# Fitting a helical minibinder to ribosomal protein L22e

The binder covers a mixed surface on ribosomal protein L22e from the rust fungi (Pucciniales). Two tyrosines, a leucine and a valine offer nonpolar contact, while polar and acidic side chains lie around them. The binder presents two helices to this surface. All structures and effects on binding described here are computed predictions, not laboratory measurements.

Target sequence: MTSKAAVSHKFFVDFKKPASDGVFDGPAFEKFLHDRIKVDGRAGQLGDKIKIQSEGVHKLSVSSTIPFSKRYLKYLTKKFLKKHQIRNYIRVIASSKNTYELRYFLVDEPDAEEEDDA

Starting binder: SEEERRKRIRRVMEKALEFVEEASDPLVKHIEDFRKKVESSGNVSKEDVAEFVAQIILDIKIILLFHRIYMELKEKLQ

Backbone model:
């Protein structure tokens, strides 16, 4: 099923909890990523190199055949949270090697921040 | 231990109340800013009103969300 015809980076952002609570707009986040990710110095022109796909109302994936880091995705996610004035309440946590999860900032340990320091 | 669990719950409850307070200040400011826009311009578009309403709804949703979290945890401590 996996093909080596195109080098692929695939990352996920899981926003199930805040979206189900009505404080996170998944479609707006997808549009934000489309508009902000640069390919060949041009934002909003992803072509075949970067593909953003919604996986229901609770997460999305970003696939890339060009260099695209998980940290860049985290940076953009934090930018979106800040733009929509919810950064104070929501933390971007690396829940697995290829996935960020949005969780509320409620004094639980931020395991994802420790992983991102690597 | 049960003591550590209850202490953790109380800390989360305290943080939830902190967020309620933090969201309340922007709510008032957003309303005041929009009132000033109406007063100074007299020309407020439908898009401006829609953006304002959406912002207020989000502010209220955040307040209600963290208040609900506080109440649910308070019930667990009984």
């Amino acid at each position: 099923m996996t093909s080596k015809a195109a080098v692929s980076h695939k990352f996920f952002v899981d926003f199930k909890k805040p979206a189900s609570d009505g404080v996170f707009d998944g479609p707006a986040f997808e549009k934000f990523l489309h508009d902000r990710i640069k390919v060949d110095g041009r934002a909003g022109q992803l072509g075949d190199k970067i593909k953003i796909q919604s996986e229901g109302v609770h997460k999305l994936s970003v696939s890339s055949t060009i260099p695209f880091s998980k940290r860049y995705l985290k940076y953009l996610t934090k930018k979106f949270l800040k733009k929509h004035q919810i950064r104070n309440y929501i933390r971007v946590i690396a829940s697995s090697k290829n996935t960020y999860e949005l969780r509320y900032f409620l004094v639980d340990e931020p395991d994802a921040e420790e992983e991102d320091d690597a | 231990s049960e003591e550590e669990r209850r202490k953790r719950i109380r800390r989360v409850m305290e943080k939830a109340l902190e967020f309620v307070e933090e969201a309340s200040d922007p709510l008032v400011k957003h309303i005041e800013d929009f009132r000033k826009k109406v007063e100074s311009s007299g020309n407020v578009s439908k898009e401006d009103v829609a953006e304002f309403v959406a912002q207020i709804i989000l502010d209220i949703k955040i307040i209600l969300l963290f208040h609900r979290i506080y109440m649910e945890l308070k019930e667990k401590l009984q």

Each variant changes the best design so far and is compared with it.

## Variant 1

With R8M and K15V, both in the binder's first helix, the modelled interface deteriorates. Arg8 forms a salt bridge with target Asp108 that methionine cannot make, and valine has less reach than Lys15, which rests against target Leu106. The variant cannot be placed reliably, so either loss could matter.

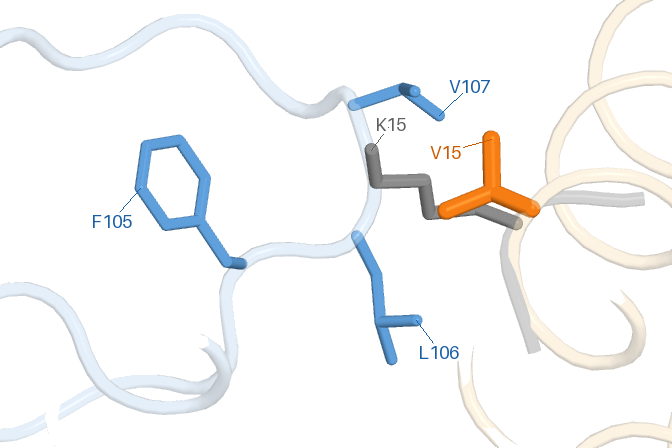
K15V overlaid on the earlier pose near target Phe105, Leu106 and Val107, with the old side chain gray, the new one orange and target residues blue. Each close-up shows one of several predicted models, with close polar atoms joined by dashes; the text counts only contacts that most of the models share.

## Variant 2

F66L and I69V, in the second helix, also make the modelled interface deteriorate. Phe66 touches target Tyr89, Tyr104 and Leu106, and Ile69 adds to the cover over that leucine. Two smaller side chains may leave this patch underfilled, although the new binding position is uncertain.

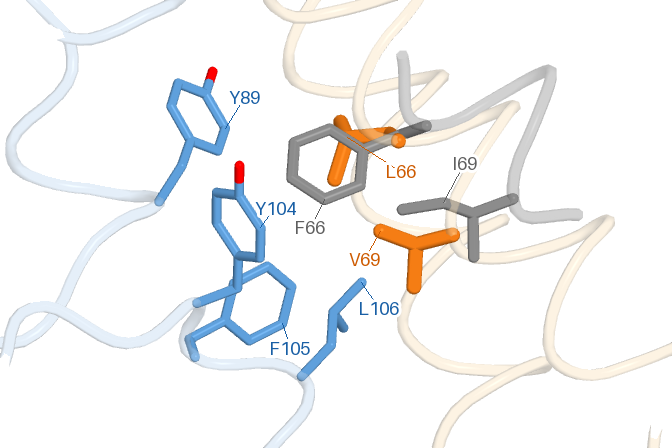
F66L and I69V beside target Tyr89, Tyr104, Phe105 and Leu106.

## Variant 3

Combining L65Q with I69L gives a poorer modelled interface. Leu65 lies against target Asp21, Val23 and Tyr104. Glutamine puts a polar amide there, while leucine at 69 alters the shape offered to target Leu106. No dependable pose emerges.

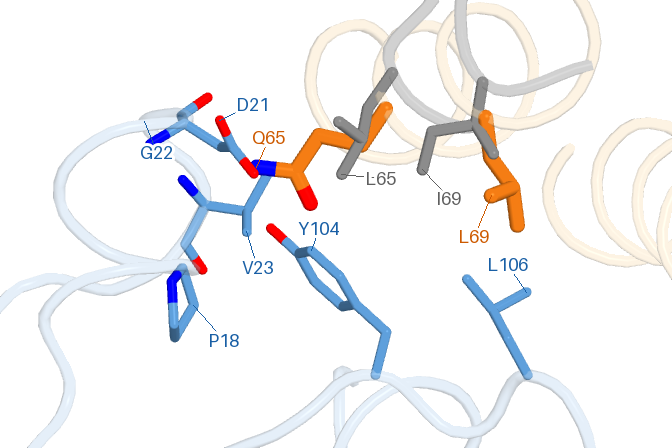
L65Q and I69L overlaid on the earlier pose near target Asp21, Val23, Tyr104 and Leu106.

## Variant 4

When L65Q is made alone, the modelled interface again deteriorates. The pose is unresolved, but this change is enough to do harm, suggesting that target Val23 and Tyr104 prefer a nonpolar neighbour.

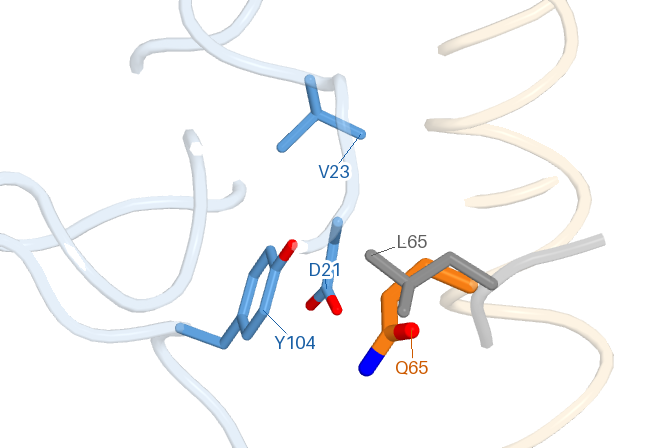
L65Q beside target Asp21, Val23 and Tyr104.

## Variant 5

The modelled interface deteriorates with E22A and L58Y. Binder Glu22 only grazes target Asn88 and Tyr89, whereas Leu58 sits against target Val23. A tyrosine ring may crowd that contact, but the variant has no trustworthy placement to confirm this.

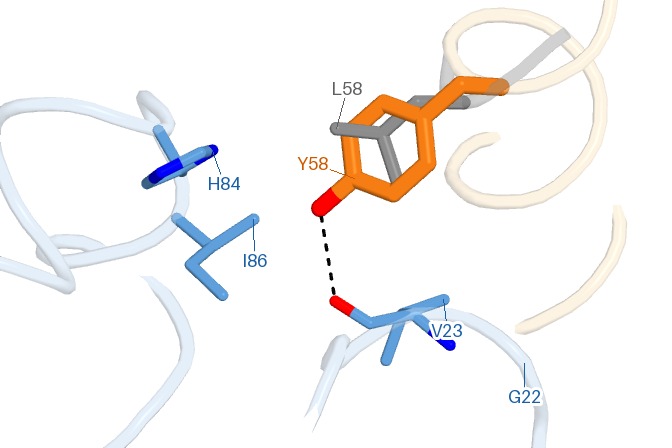
L58Y near target Gly22, Val23, His84 and Ile86.

## Variant 6

F19L paired with K61W worsens the modelled interface. Phe19 spans target Tyr89, Phe105 and Leu106, while Lys61 brushes target Gly22 and Val23. One change removes a ring and the other adds a bulky one; the uncertain pose cannot separate their effects.

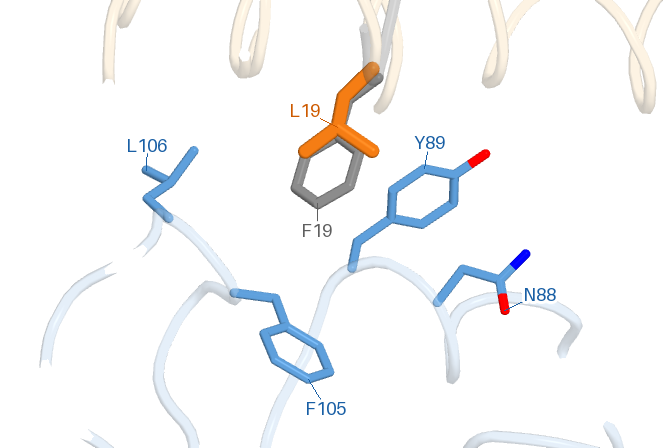
F19L overlaid on the earlier pose near target Asn88, Tyr89, Phe105 and Leu106.

## Variant 7

Under L65Y, the modelled interface deteriorates. No clear pose is found, but tyrosine is longer and more rigid than leucine and may fit poorly against target Asp21, Val23 and Tyr104. The starting binder remains the best design so far.

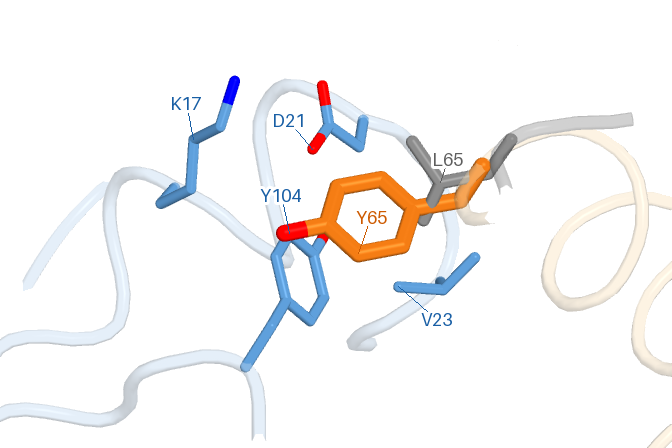
L65Y overlaid on the earlier pose near target Lys17, Asp21, Val23 and Tyr104.

## Variant 8

With P26A, the modelled interface improves greatly, and the change is kept. Neither residue makes lasting contact with the target, so direct contacts do not explain the gain. Proline lacks the backbone NH needed for helical hydrogen bonding, whereas alanine favors helices. The change probably steadies the first helix.

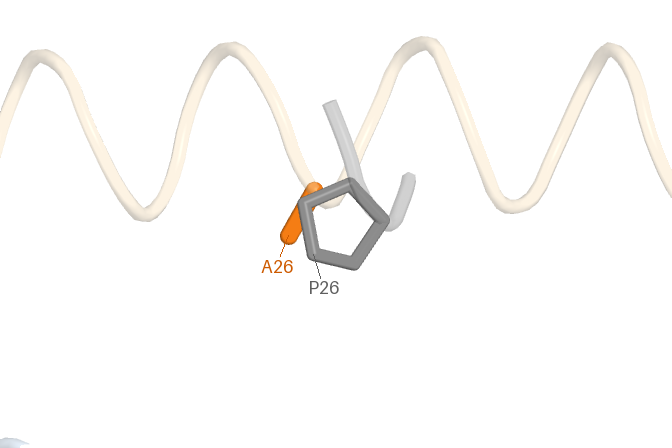
P26A, with no target residue close enough to be drawn.

## Variant 9

V12T, A23K, Q55L and L65K together make the modelled interface deteriorate sharply. Thr12 loses the valine's contact with target Leu106, and Leu55 cannot keep the glutamine's hydrogen bond to target Gln85. Lys23 reaches that residue's backbone and lies against target Tyr89. Lys65 forms a salt bridge with target Asp21 and still touches Tyr104, but leaves Val23. The new polar contacts apparently fail to offset the losses, and the set is discarded.

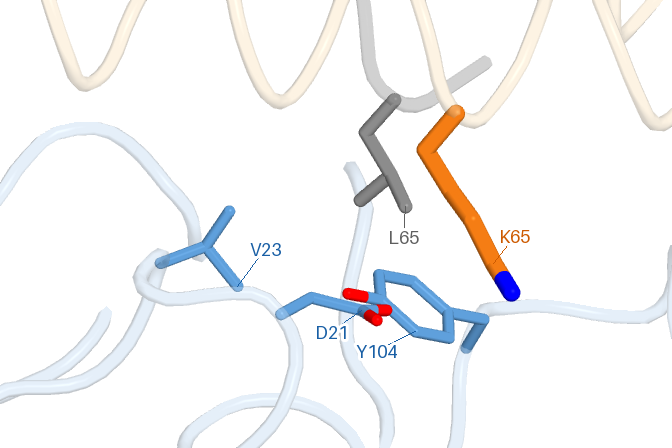
L65K beside target Asp21, Val23 and Tyr104.

## Variant 10

A large deterioration of the modelled interface follows V12I, F19D, A26P and K46E. Proline returns to the first helix, and aspartate puts a charge where Phe19 meets target Tyr89, Phe105 and Leu106. Both are plausible causes, though the pose is unreliable. Isoleucine enlarges the side chain facing target Leu106, and Lys46 has no regular target contact to lose.

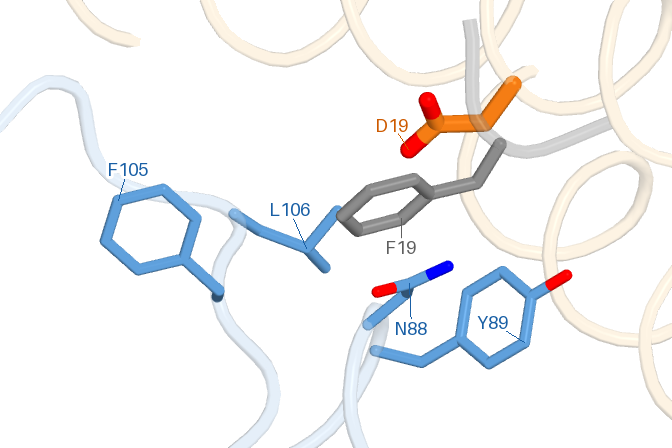
F19D overlaid on the earlier pose near target Asn88, Tyr89, Phe105 and Leu106.

## Variant 11

The modelled interface deteriorates with L58M and I69W. Met58 keeps the leucine's contacts with target Val23 and Ile86. Trp69 leaves target Leu106 for Lys17, Tyr104 and Val107, while binder Leu65 loses target Val23. The large ring may shift the helix, a cost that a new hydrogen bond from Lys61 to the target's Gly22 backbone does not appear to repay.

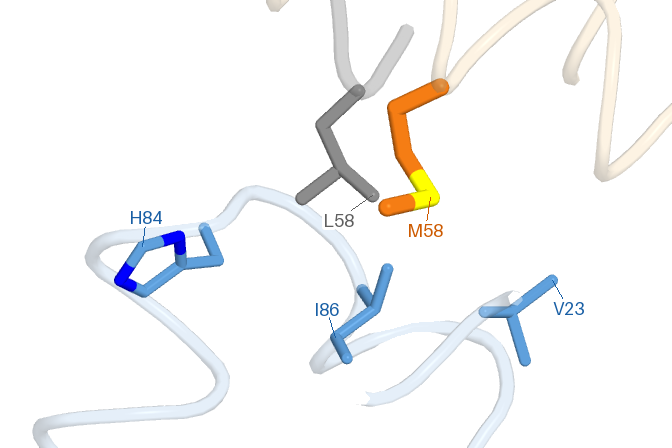
L58M near target Val23, His84 and Ile86.

## Variant 12

F19L with E22M improves the modelled interface, and both are carried forward. Leu19 retains target Phe105 and Leu106 but releases Tyr89. Met22 gives up the glutamate's hydrogen bond to target Asn88 while still lying against it and Tyr89. Around target Gln85, binder Gln55 gains close contact and His30 loses a hydrogen bond. The contacts offer no simple explanation, but F19L, also present in variant 6, is tolerated in this setting.

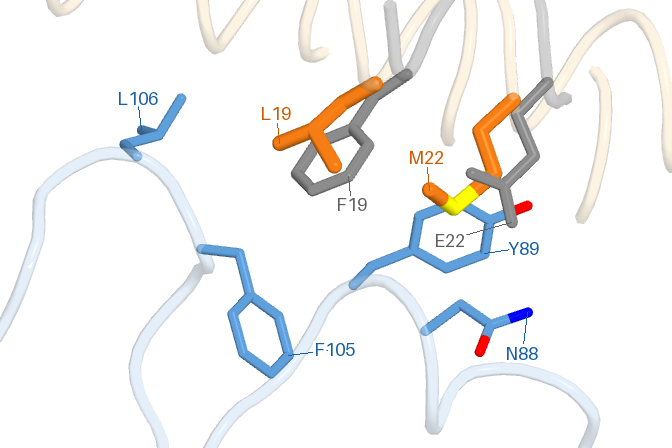
F19L and E22M beside target Asn88, Tyr89, Phe105 and Leu106.

## Variant 13

After E2K, L19H, M22E and I62L, the modelled interface improves, making this the best design so far. His19 touches target Tyr89 and hydrogen-bonds to the Phe105 backbone, which leucine's side chain cannot do. Glu22 keeps only target Tyr89, Leu62 preserves contact with target Val23 and Tyr89, and Lys2 makes no persistent contact.

Elsewhere, His30 and Gln55 hydrogen-bond to target Gln85 and the Ala23 backbone to target Tyr89, while Arg11 loses a salt bridge with target Asp108. The added hydrogen bonds may explain the gain, but no change is isolated.

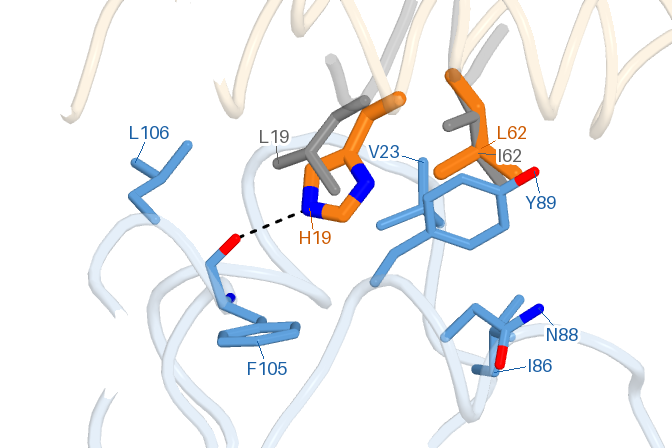
L19H and I62L near target Val23, Ile86, Asn88, Tyr89, Phe105 and Leu106.

## Variant 14

A23T causes the modelled interface to deteriorate. Threonine still touches target Tyr89, but the backbone hydrogen bond disappears and binder Glu22 loses contact with the ring. The branched side chain, less suited to a helix, probably disturbs this close approach.

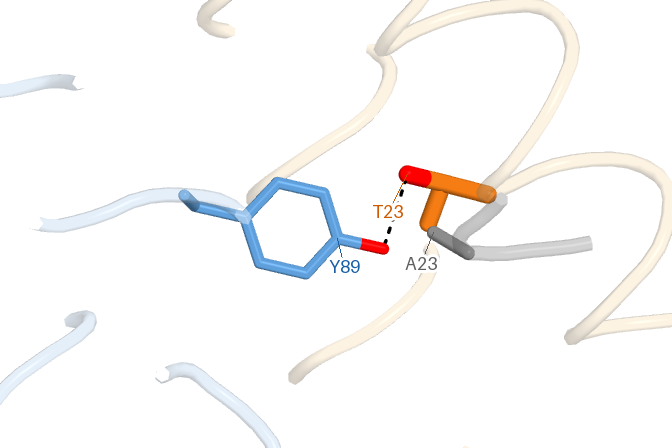
A23T beside target Tyr89.

## Variant 15

With V12M and E22Y, the modelled interface improves, and both are retained. The longer Met12 covers target Val107 as well as Leu106, and Tyr22 lies against target Asn88 as well as Tyr89. Binder Leu65 regains target Val23, and Ile69 adds target Tyr104. Broader packing seems to outweigh the loss of the Ala23 backbone hydrogen bond.

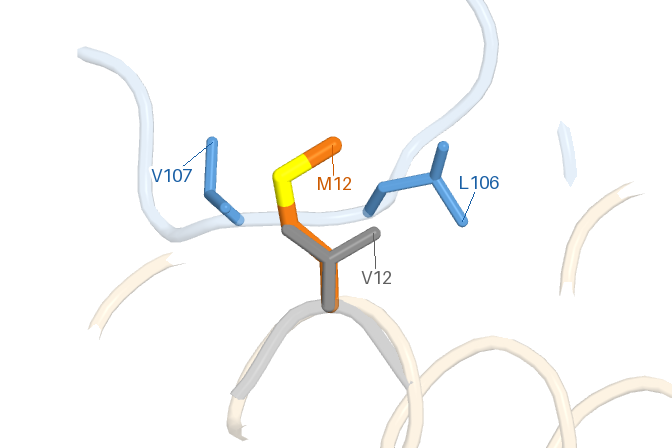
V12M beside target Leu106 and Val107.

## Variant 16

Q55N together with L65Y makes the modelled interface deteriorate severely. Asparagine may be too short to hold the hydrogen bond to target Gln85, and tyrosine again displaces the leucine facing target Asp21, Val23 and Tyr104. The pose is too uncertain to apportion the loss.

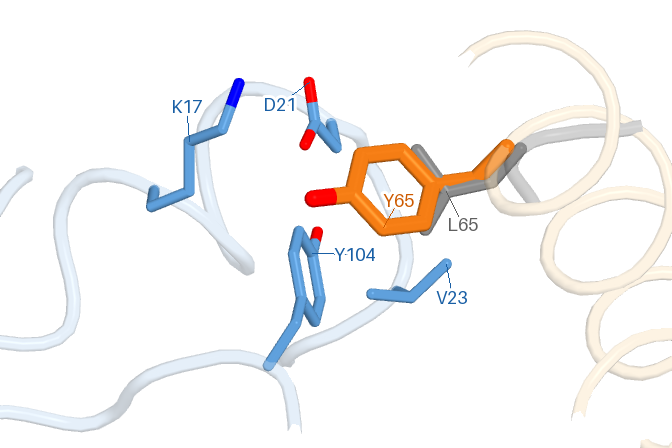
L65Y overlaid on the earlier pose near target Lys17, Asp21, Val23 and Tyr104.

## What the target wants from a binder

Variant 15 is the best design overall, with a confidently modelled interface far better than the starting one. It carries E2K, V12M, F19H, E22Y, P26A and I62L.

Final binder: SKEERRKRIRRMMEKALEHVEYASDALVKHIEDFRKKVESSGNVSKEDVAEFVAQIILDIKLILLFHRIYMELKEKLQ

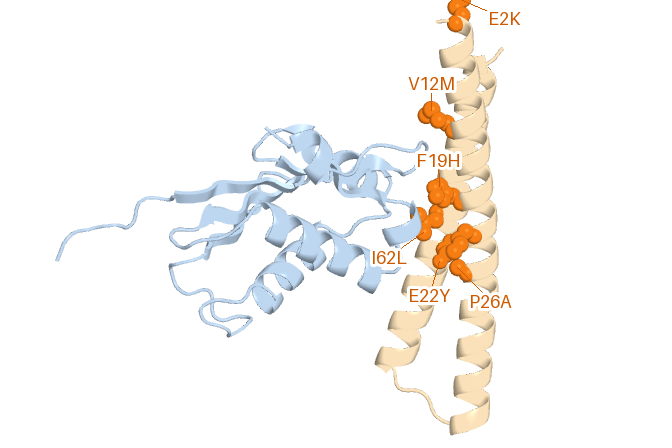
The final complex, with the target pale blue, the binder pale orange and side chains that differ from the start shown as orange spheres.

The predictions favor an unbroken first helix, with alanine in place of proline at 26. Along it, long side chains at 12 and 15 cover target Leu106. Target Tyr89 is met by a ring at 22, a small alanine at 23 and His19, which also hydrogen-bonds to the target backbone.

On the second helix, they favor leucines at 58, 62 and 65 around target Val23, with Phe66 and Ile69 against target Tyr104 and Leu106. Polar partners complete the site: His30 and Gln55 for target Gln85, and Lys61 for the target's Gly22 backbone.

The clearest things to avoid are proline at 26, threonine at 23, and glutamine or tyrosine at 65. Combined changes also argue, less directly, against lysine at 65, aspartate at 19, shrinking 66 and 69, bulky rings at 58, 61 or 69, and replacing Gln55.